# Editing a nanobody against an MmcQ/YjbR family DNA-binding protein

The target, an MmcQ/YjbR family DNA-binding protein: MTLFDRKTFDRVLGEWPGVRFVDQWDSHVAKVGDKVFAVLGEREDWRLVVKCSEESFEILTSLEGIAQAPYFAKRKWISIGDHSPLEQEELEHYVRRSYELVAAGLTKKLRGELGIVIDNAPRL

The starting nanobody, numbered sequentially rather than by an antibody scheme: QVQLVESGGGLVQVGGSLRLSCVVSGSISGMYLIGWYRQAPGKRREMVADIDFLGDTDYAGSVKGRFTISRDNAKKTSYLQMNNVKPEDTGVYYCRLNIRGDYWGQGTQVTVSS

Predicted complex (target, then binder):
């Protein structure tokens, strides 16, 4: 039961408002409001790609199996390999955080139409 | 096989504008990053601008606010709009495609005259 499994990935992320999935770029992609927030890949070097905060970027990329995601122009995307030290709850936390960061960039009208409520409490 | 063809280089007066194009031929599958790099005589090749498969961009500090990278996915083309050019912008401009390896164009010369 890990987010690296496609069925688990879809089941967990699919519960969140506005989430849909598409196979694109030789990968399984999760979007909120047509914006990518997570990518599940078949490659060992970028099995799970998510957006993160600048603080989390510096912390997470210091861990084995986590690096800046290739092919993204912005540094705020990380690739998490299936051999990283993150437990399932931590994986779910960072994928949820990515969803929130990306959803915050949608218009207020679109978030309302999709039923998205973002918790503004401070966190990584 | 993937090939990159740059165009739009030439002579431009200080303060002027120039638009470079990079056409990608061949089949593109997967995630990619397209960039523009430049090399002045006697200097190292440097990054100018990047645009990724999502449309997100990044710029070298020396060109930020003056240059804009964009793309047209239907035409498989990247553009570099160069505004308010300076003598320091003179050099050979190369298009780079990073998609499971690096592909480079032959380069196009930009010369800024006073």
């Amino acid at each position: 039961m890990t987010l690296f499994d496609r069925k688990t990935f879809d089941r967990v992320l699919g519960e969140w408002p506005g989430v849909r999935f598409v196979d694109q770029w030789d990968s399984h992609v999760a979007k909120v409001g047509d914006k990518v927030f997570a990518v599940l890949g078949e490659r060992e070097d970028w099995r799970l790609v998510v957006k993160c905060s600048e603080e989390s970027f510096e912390i997470l990329t210091s861990l084995e199996g986590i690096a800046q995601a290739p092919y993204f122009a912005k540094r705020k995307w990380i690739s998490i390999g299936d051999h990283s030290p993150l437990e399932q709850e931590e994986l779910e936390h960072y994928v949820r955080r990515s969803y929130e960061l990306v959803a915050a960039g949608l218009t207020k009208k679109l978030r309302g139409e999709l039923g998205i409520v973002i918790d503004n409490a401070p966190r990584l | 096989q993937v090939q990159l063809v740059e165009s739009g280089g030439g002579l431009v007066q200080v303060g002027g504008s120039l638009r470079l194009s990079c056409v990608v031929s061949g089949s593109i599958s997967g995630m990619y990053l397209i960039g523009w790099y430049r090399q002045a005589p006697g200097k190292r090749r440097e990054m100018v601008a990047d645009i990724d498969f999502l449309g997100d961009t990044d710029y070298a500090g020396s060109v930020k606010g003056r240059f804009t990278i964009s793309r047209d996915n239907a035409k498989k083309t990247s553009y570099l709009q160069m505004n308010n050019v300076k003598p320091e912008d003179t050099g050979v401009y190369y298009c780079r495609l990073n998609i499971r390896g690096d592909y480079w164009g032959q380069g196009t010369q930009v010369t800024v005259s006073s």

All structures here are computed, so every effect on binding is a prediction rather than a measurement.

## CDR2 and CDR1 along the target's Y71–K74 loop

The first variant carries D52Y in CDR2, where the aspartate lies against target F72 and A73 and hydrogen-bonds to the A73 backbone. On this prediction, D52Y would make binding much weaker, so the starting design remains the parent sequence. No reliable bound arrangement emerges. The tyrosine probably cannot reproduce the short aspartate's hydrogen bond, and its ring may crowd the loop.

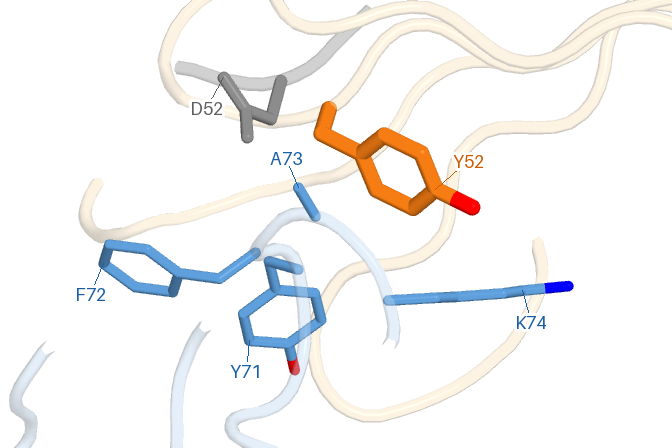
D52Y beside target Y71, F72, A73 and K74, with the old side chain in gray, the new one in orange and target residues in blue. The close-ups each come from a single predicted structure, whose polar contacts are dashed; only those that persist from model to model count as bonds in the text.

D56K reverses the charge of a CDR2 residue that rests against target K74. Predicted binding by this variant trails far behind that of the parent sequence, and D56 stays. The complex is too uncertain to show contacts, but repulsion between the two lysines is a plausible contributor.

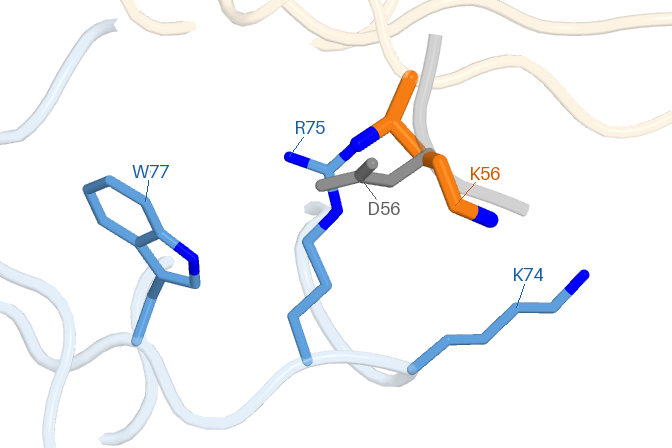
D56K near target K74, R75 and W77.

In CDR1, L33W enlarges a leucine that touches target Y71 and A73. Expected affinity is severely compromised, and the edit is dropped. The nanobody has no well-defined placement, perhaps because an indole ring needs more room than this loop allows.

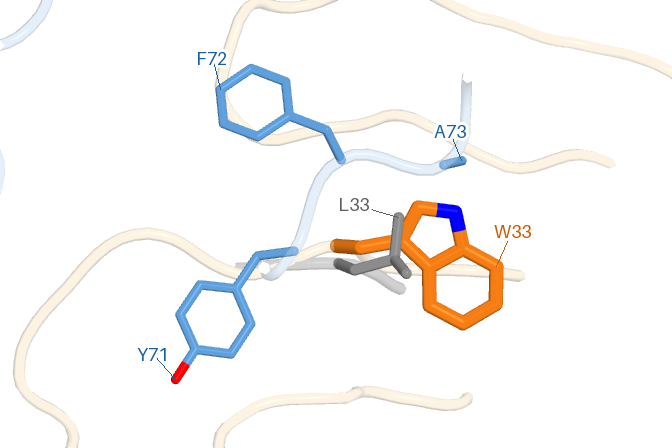
L33W beside target Y71, F72 and A73.

D56V puts a branched hydrocarbon in place of the aspartate next to target K74. Its computed effect on binding is strongly negative, leaving the parent sequence unchanged. No dependable complex forms in the model. Since valine is uncharged, repulsion alone is unlikely to explain this position's sensitivity.

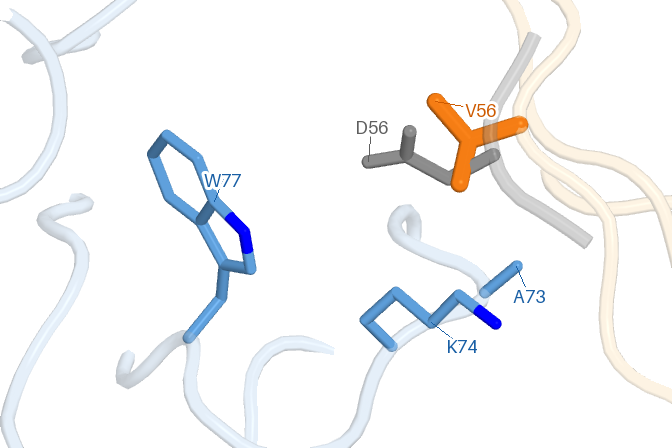
D56V near target A73, K74 and W77.

D56S offers target K74 a small, polar neighbor in place of the same aspartate. On this prediction, binding would be far weaker, and D56 is retained. The binding geometry is again unresolved. Lysine, valine and serine all lack the carboxylate, which suggests that negative charge near target K74 matters, although the modeled aspartate contact is packing rather than a salt bridge.

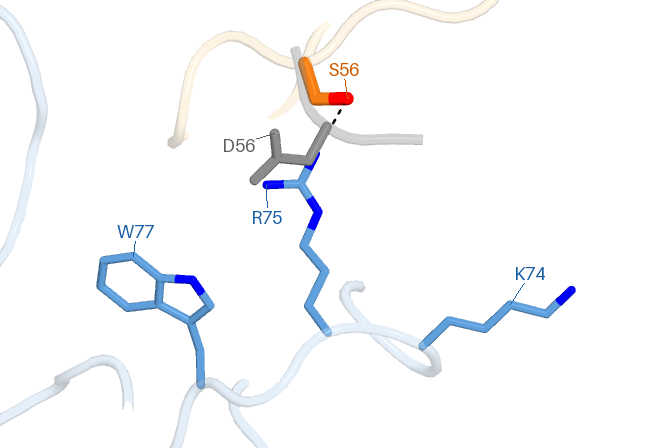
D56S near target K74, R75 and W77.

## The aromatic surface around target W25 and Y71

The next variant combines M31F in CDR1 with F53M and D58N in CDR2. Beforehand, binder M31 touches target W25, V39, W46 and Y71, binder F53 touches target W25, Y71 and F72, and binder D58 only grazes target A73. Modeled binding surpasses that of the parent sequence, and all three edits are carried forward.

The new F31 sits among target W25, W46, Y71 and F72, while binder M53 keeps only the W25 contact. Binder N58 settles against target A73 and hydrogen-bonds to its backbone. A ring may fit this aromatic cluster better from position 31, and an amide can donate a hydrogen bond where a carboxylate cannot, but no single edit can take the credit.

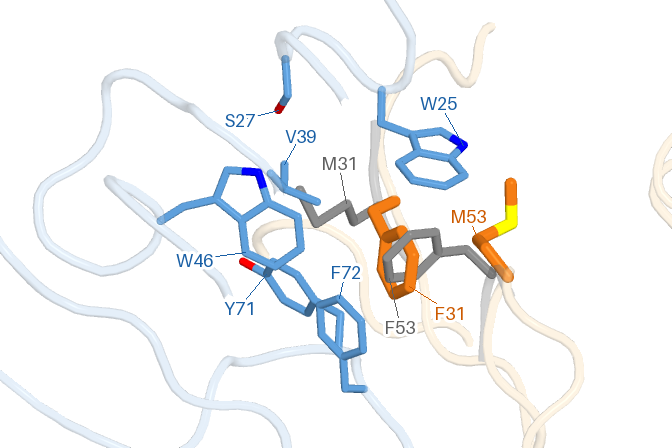
M31F and F53M among target W25, V39, W46, Y71 and F72.

F31Q, D56T and N98T together alter the binder's ring in that cluster, its aspartate beside target K74, and a CDR3 asparagine touching target Y71. Predicted affinity falls sharply, and none is kept. The model cannot place this variant with confidence. Loss of the carboxylate could be enough, judging by the other D56 edits, though losing the ring may also cost.

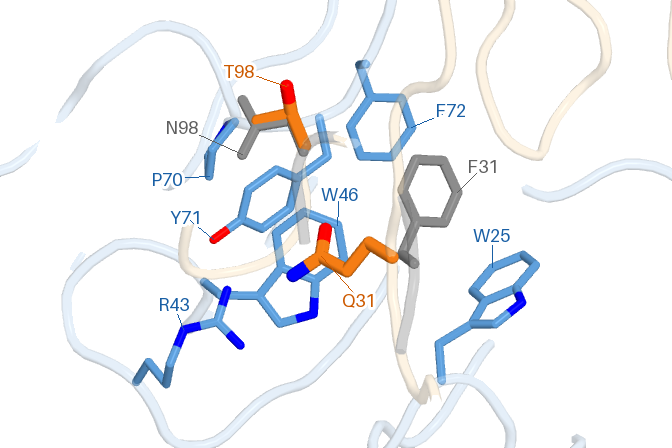
F31Q and N98T, overlaid on the parent sequence's pose, near target W25, W46, Y71 and F72.

I99Y changes a CDR3 isoleucine that just brushes target Y71. The predicted effect on binding is positive, and this variant becomes the parent sequence. Binder Y99 now packs against target Y71, probably because its longer, flatter side chain reaches a ring that isoleucine scarcely meets.

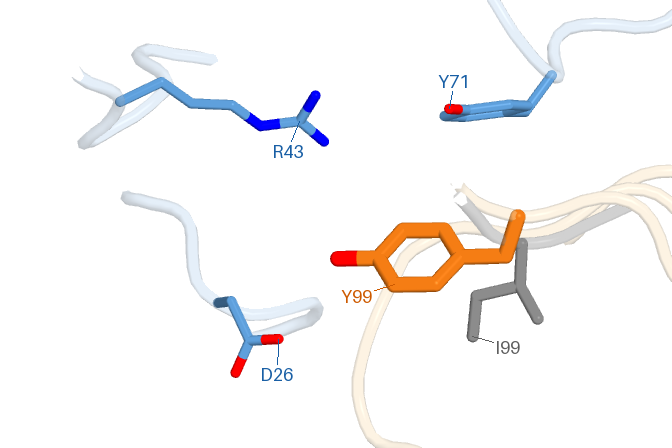
I99Y near target D26, R43 and Y71.

F31M, Y32W and L33F change consecutive CDR1 residues. In the current parent sequence, F31 touches target W25, Y71 and F72, Y32 skims target Y71, and L33 meets target Y71 and A73. On this prediction, the combination would weaken binding greatly, so it is discarded.

Binder W32 reaches target W25, D26 and Y71, binder F33 touches target Y71, F72 and A73, and binder M53 gains target W46 and F72. However, binder M31 has no stable contact, and binder N58 and Y99 lose their packing against target A73 and Y71, respectively. The bigger rings may shift the interface, gaining contacts at the expense of more useful ones.

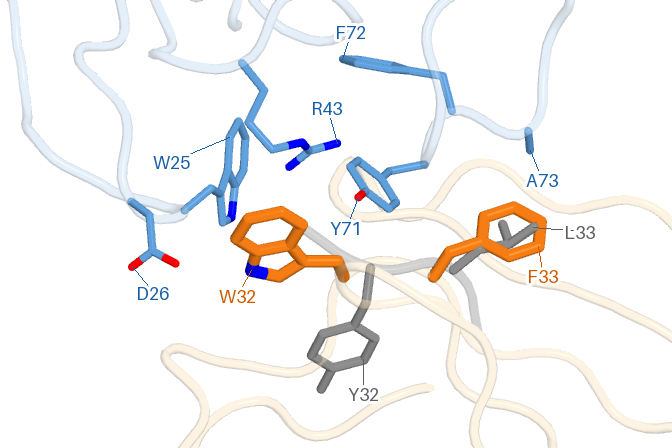
L33F and Y32W near target W25, D26, Y71, F72 and A73.

N98R replaces the CDR3 asparagine beside target Y71 with a long, positively charged residue. Computed binding resembles that of the parent sequence, which keeps N98. The arginine also lies against target Y71, suggesting that this contact does not specifically need an amide.

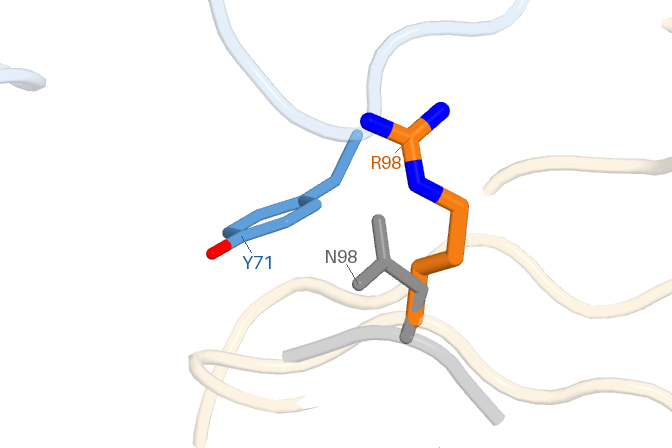
N98R beside target Y71.

Y32K, D50E and N58D come as a set. Binder Y32 and D50 make only glancing contact with target Y71 and A73, respectively, while binder N58 both packs against target A73 and bonds to its backbone. Expected affinity is greatly reduced, and the set is dropped. No trustworthy structure is available to assign the cause, though reverting N58 would remove a hydrogen-bond donor.

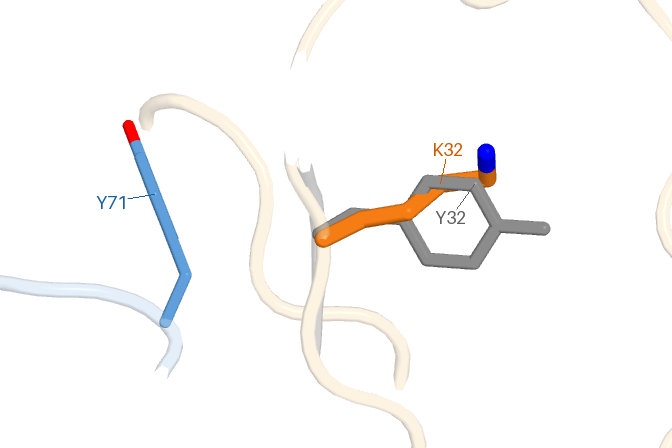
Y32K beside target Y71.

## The charged patch at target D26 and R43

Another variant joins G30D, D52N and R100Y. Binder G30 lightly touches target W25 and D26, and binder D52 holds its contacts with target F72 and A73. In CDR3, binder R100 lies against the like-charged target R43 and hydrogen-bonds through its backbone to target Y71. The modeled effect on binding is strongly negative, so the parent sequence stands. With all three loops edited and no clear bound orientation, the contributions cannot be separated.

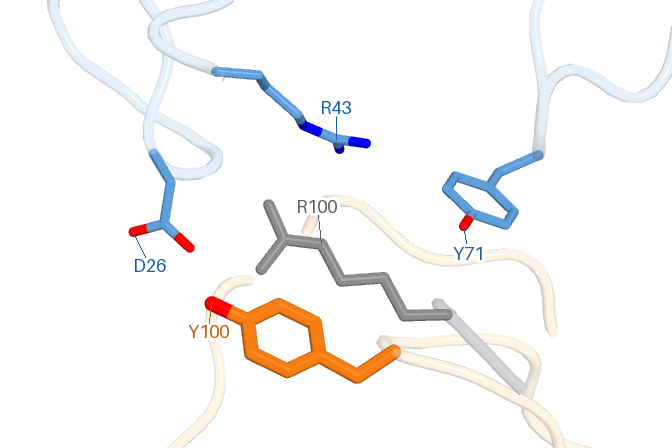
R100Y, overlaid on the parent sequence's pose, near target D26, R43 and Y71.

G30K gives a long side chain to the CDR1 glycine that grazes target W25 and D26. On this prediction, G30K would make binding far weaker, and it is not adopted. The lysine nevertheless packs against target D26 and forms a salt bridge with it, so the contacts do not explain the loss. The loop may need a backbone shape that glycine adopts most easily.

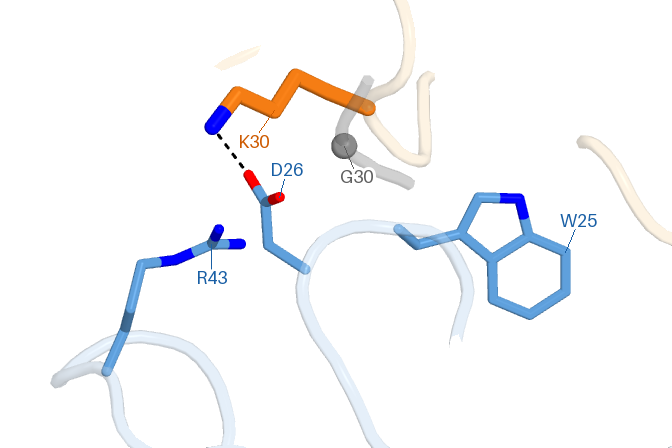
G30K near target W25, D26 and R43.

G30D, now alone, places an acid at the same glycine beside target W25 and D26. Predicted binding falls far short of the parent sequence's, and G30 stays. The aspartate finds no lasting partner, and binder S29 loses its hydrogen bond to target D26. Repulsion from that target acid may contribute, but the poor results with both charges point more toward a need for glycine itself.

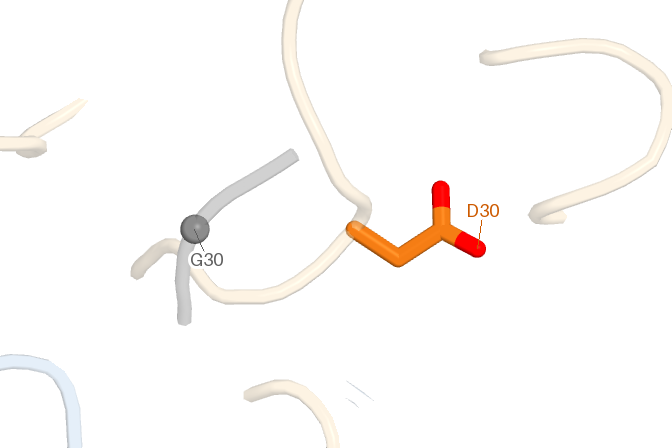
G30D, with the earlier binder overlaid on the new pose and no target residue close enough to draw.

R100L removes the binder's positive charge at the position lying against target R43. Computed affinity is improved, and L100 enters the parent sequence. Leucine preserves both the packing against target R43 and the backbone hydrogen bond to target Y71. The likely benefit is relief from repulsion with no sacrifice of contact.

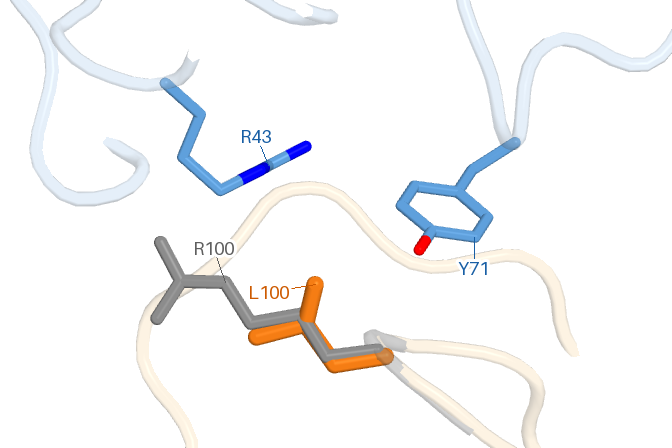
R100L beside target R43 and Y71.

## CDR1 and its neighboring loops

Y32L replaces a binder tyrosine that has only marginal contact with target Y71. Its predicted effect on binding is strongly negative, and Y32 is retained. No convincing complex results, which so faint a contact does not explain. The ring may help hold CDR1 in shape.

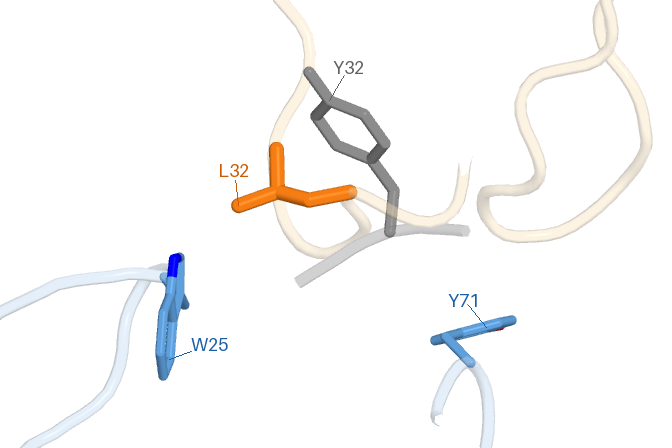
Y32L, overlaid on the parent sequence's pose, near target W25 and Y71.

L33A trims the binder leucine that meets target Y71 and A73. On this prediction, binding would be much weaker, so L33 remains. The nanobody's position becomes uncertain. As both alanine and tryptophan fare badly, the site probably calls for a side chain of intermediate size.

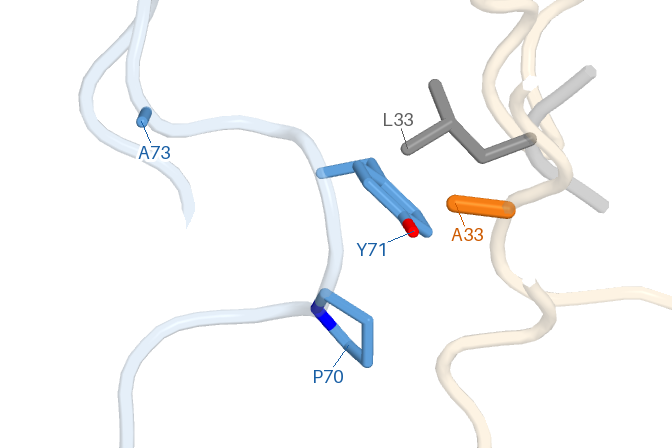
L33A beside target P70, Y71 and A73.

S29L, M53W and Y99W enlarge one residue in each CDR. Binder S29 hydrogen-bonds to target D26 and, backbone to backbone, to target W25, which binder M53 also touches. Binder Y99 lies against target Y71 and by now also hydrogen-bonds to target R43. Modeled binding lags far behind that of the parent sequence, and the edits are set aside. The bound geometry is unreliable, but the loss of both hydroxyl groups and crowding near target W25 are possible causes.

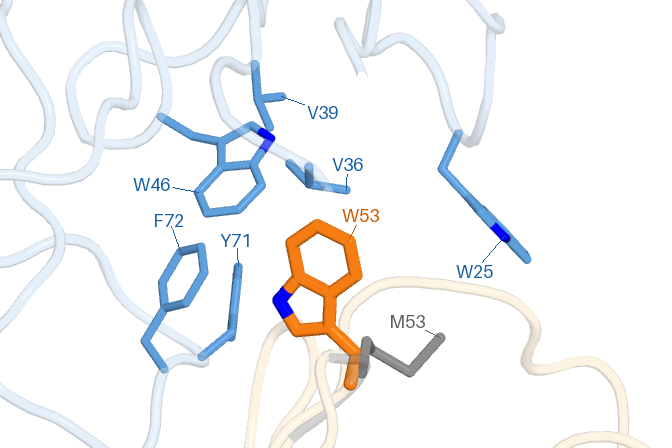
M53W among target W25, V36, W46, Y71 and F72.

I34M changes a CDR1 residue with no persistent target contact. Expected affinity is essentially unaltered, and I34 stays. Methionine makes no stable contact either, so the swap probably leaves the binding surface undisturbed.

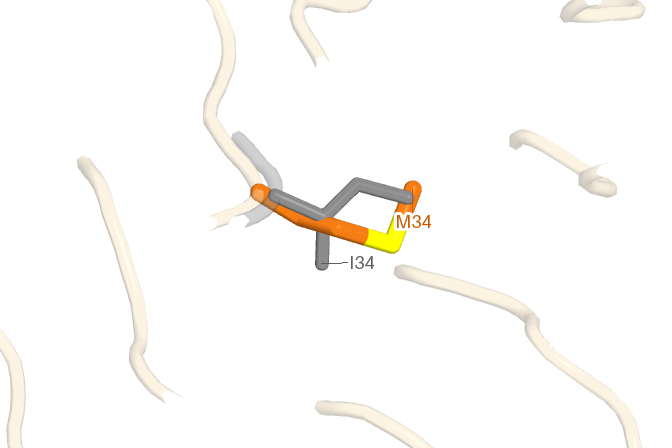
I34M, with no target residue close enough to draw.

## The whole interface

The best design carries M31F, F53M, D58N, I99Y and R100L. It has a confidently modeled interface and is predicted to bind far better than the starting nanobody.

Its sequence is: QVQLVESGGGLVQVGGSLRLSCVVSGSISGFYLIGWYRQAPGKRREMVADIDMLGDTNYAGSVKGRFTISRDNAKKTSYLQMNNVKPEDTGVYYCRLNYLGDYWGQGTQVTVSS

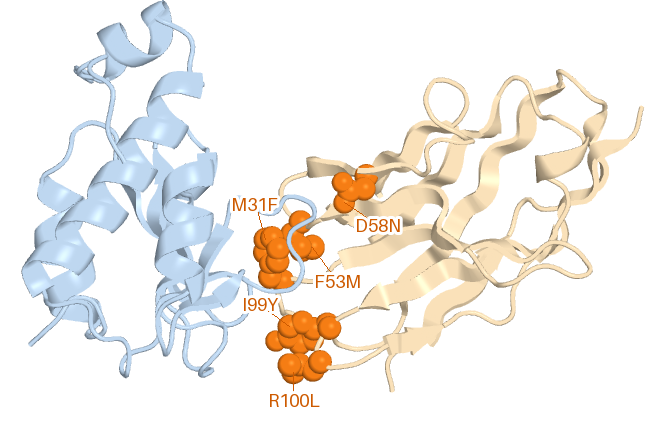
The final complex, with the target in pale blue, the binder in pale orange and side chains that differ from the start as orange spheres.

The predictions favor a binder that covers the target's aromatic surface, centered on W25, Y71 and F72, with closely fitted side chains. These are rings at binder F31 and Y99 and medium-sized hydrophobic residues at L33, M53 and L54. Along target A73 and K74, they favor a polar CDR2, with aspartates at 52 and 56, an amide at 58 and a backbone hydrogen bond from T57. The support for binder F31, M53 and N58 is collective, while that for L54 and T57 rests on modeled contacts alone.

Near target R43, the predictions prefer a neutral leucine at binder position 100, with Y99 supplying a hydrogen bond. Near target D26, they favor keeping binder G30 and the hydrogen-bonding S29. They disfavor positive charge at position 100, removal of either the D52 or the D56 carboxylate, a much larger or smaller residue at 33, and the tested replacements of G30 and Y32, which appear to matter despite hardly touching the target.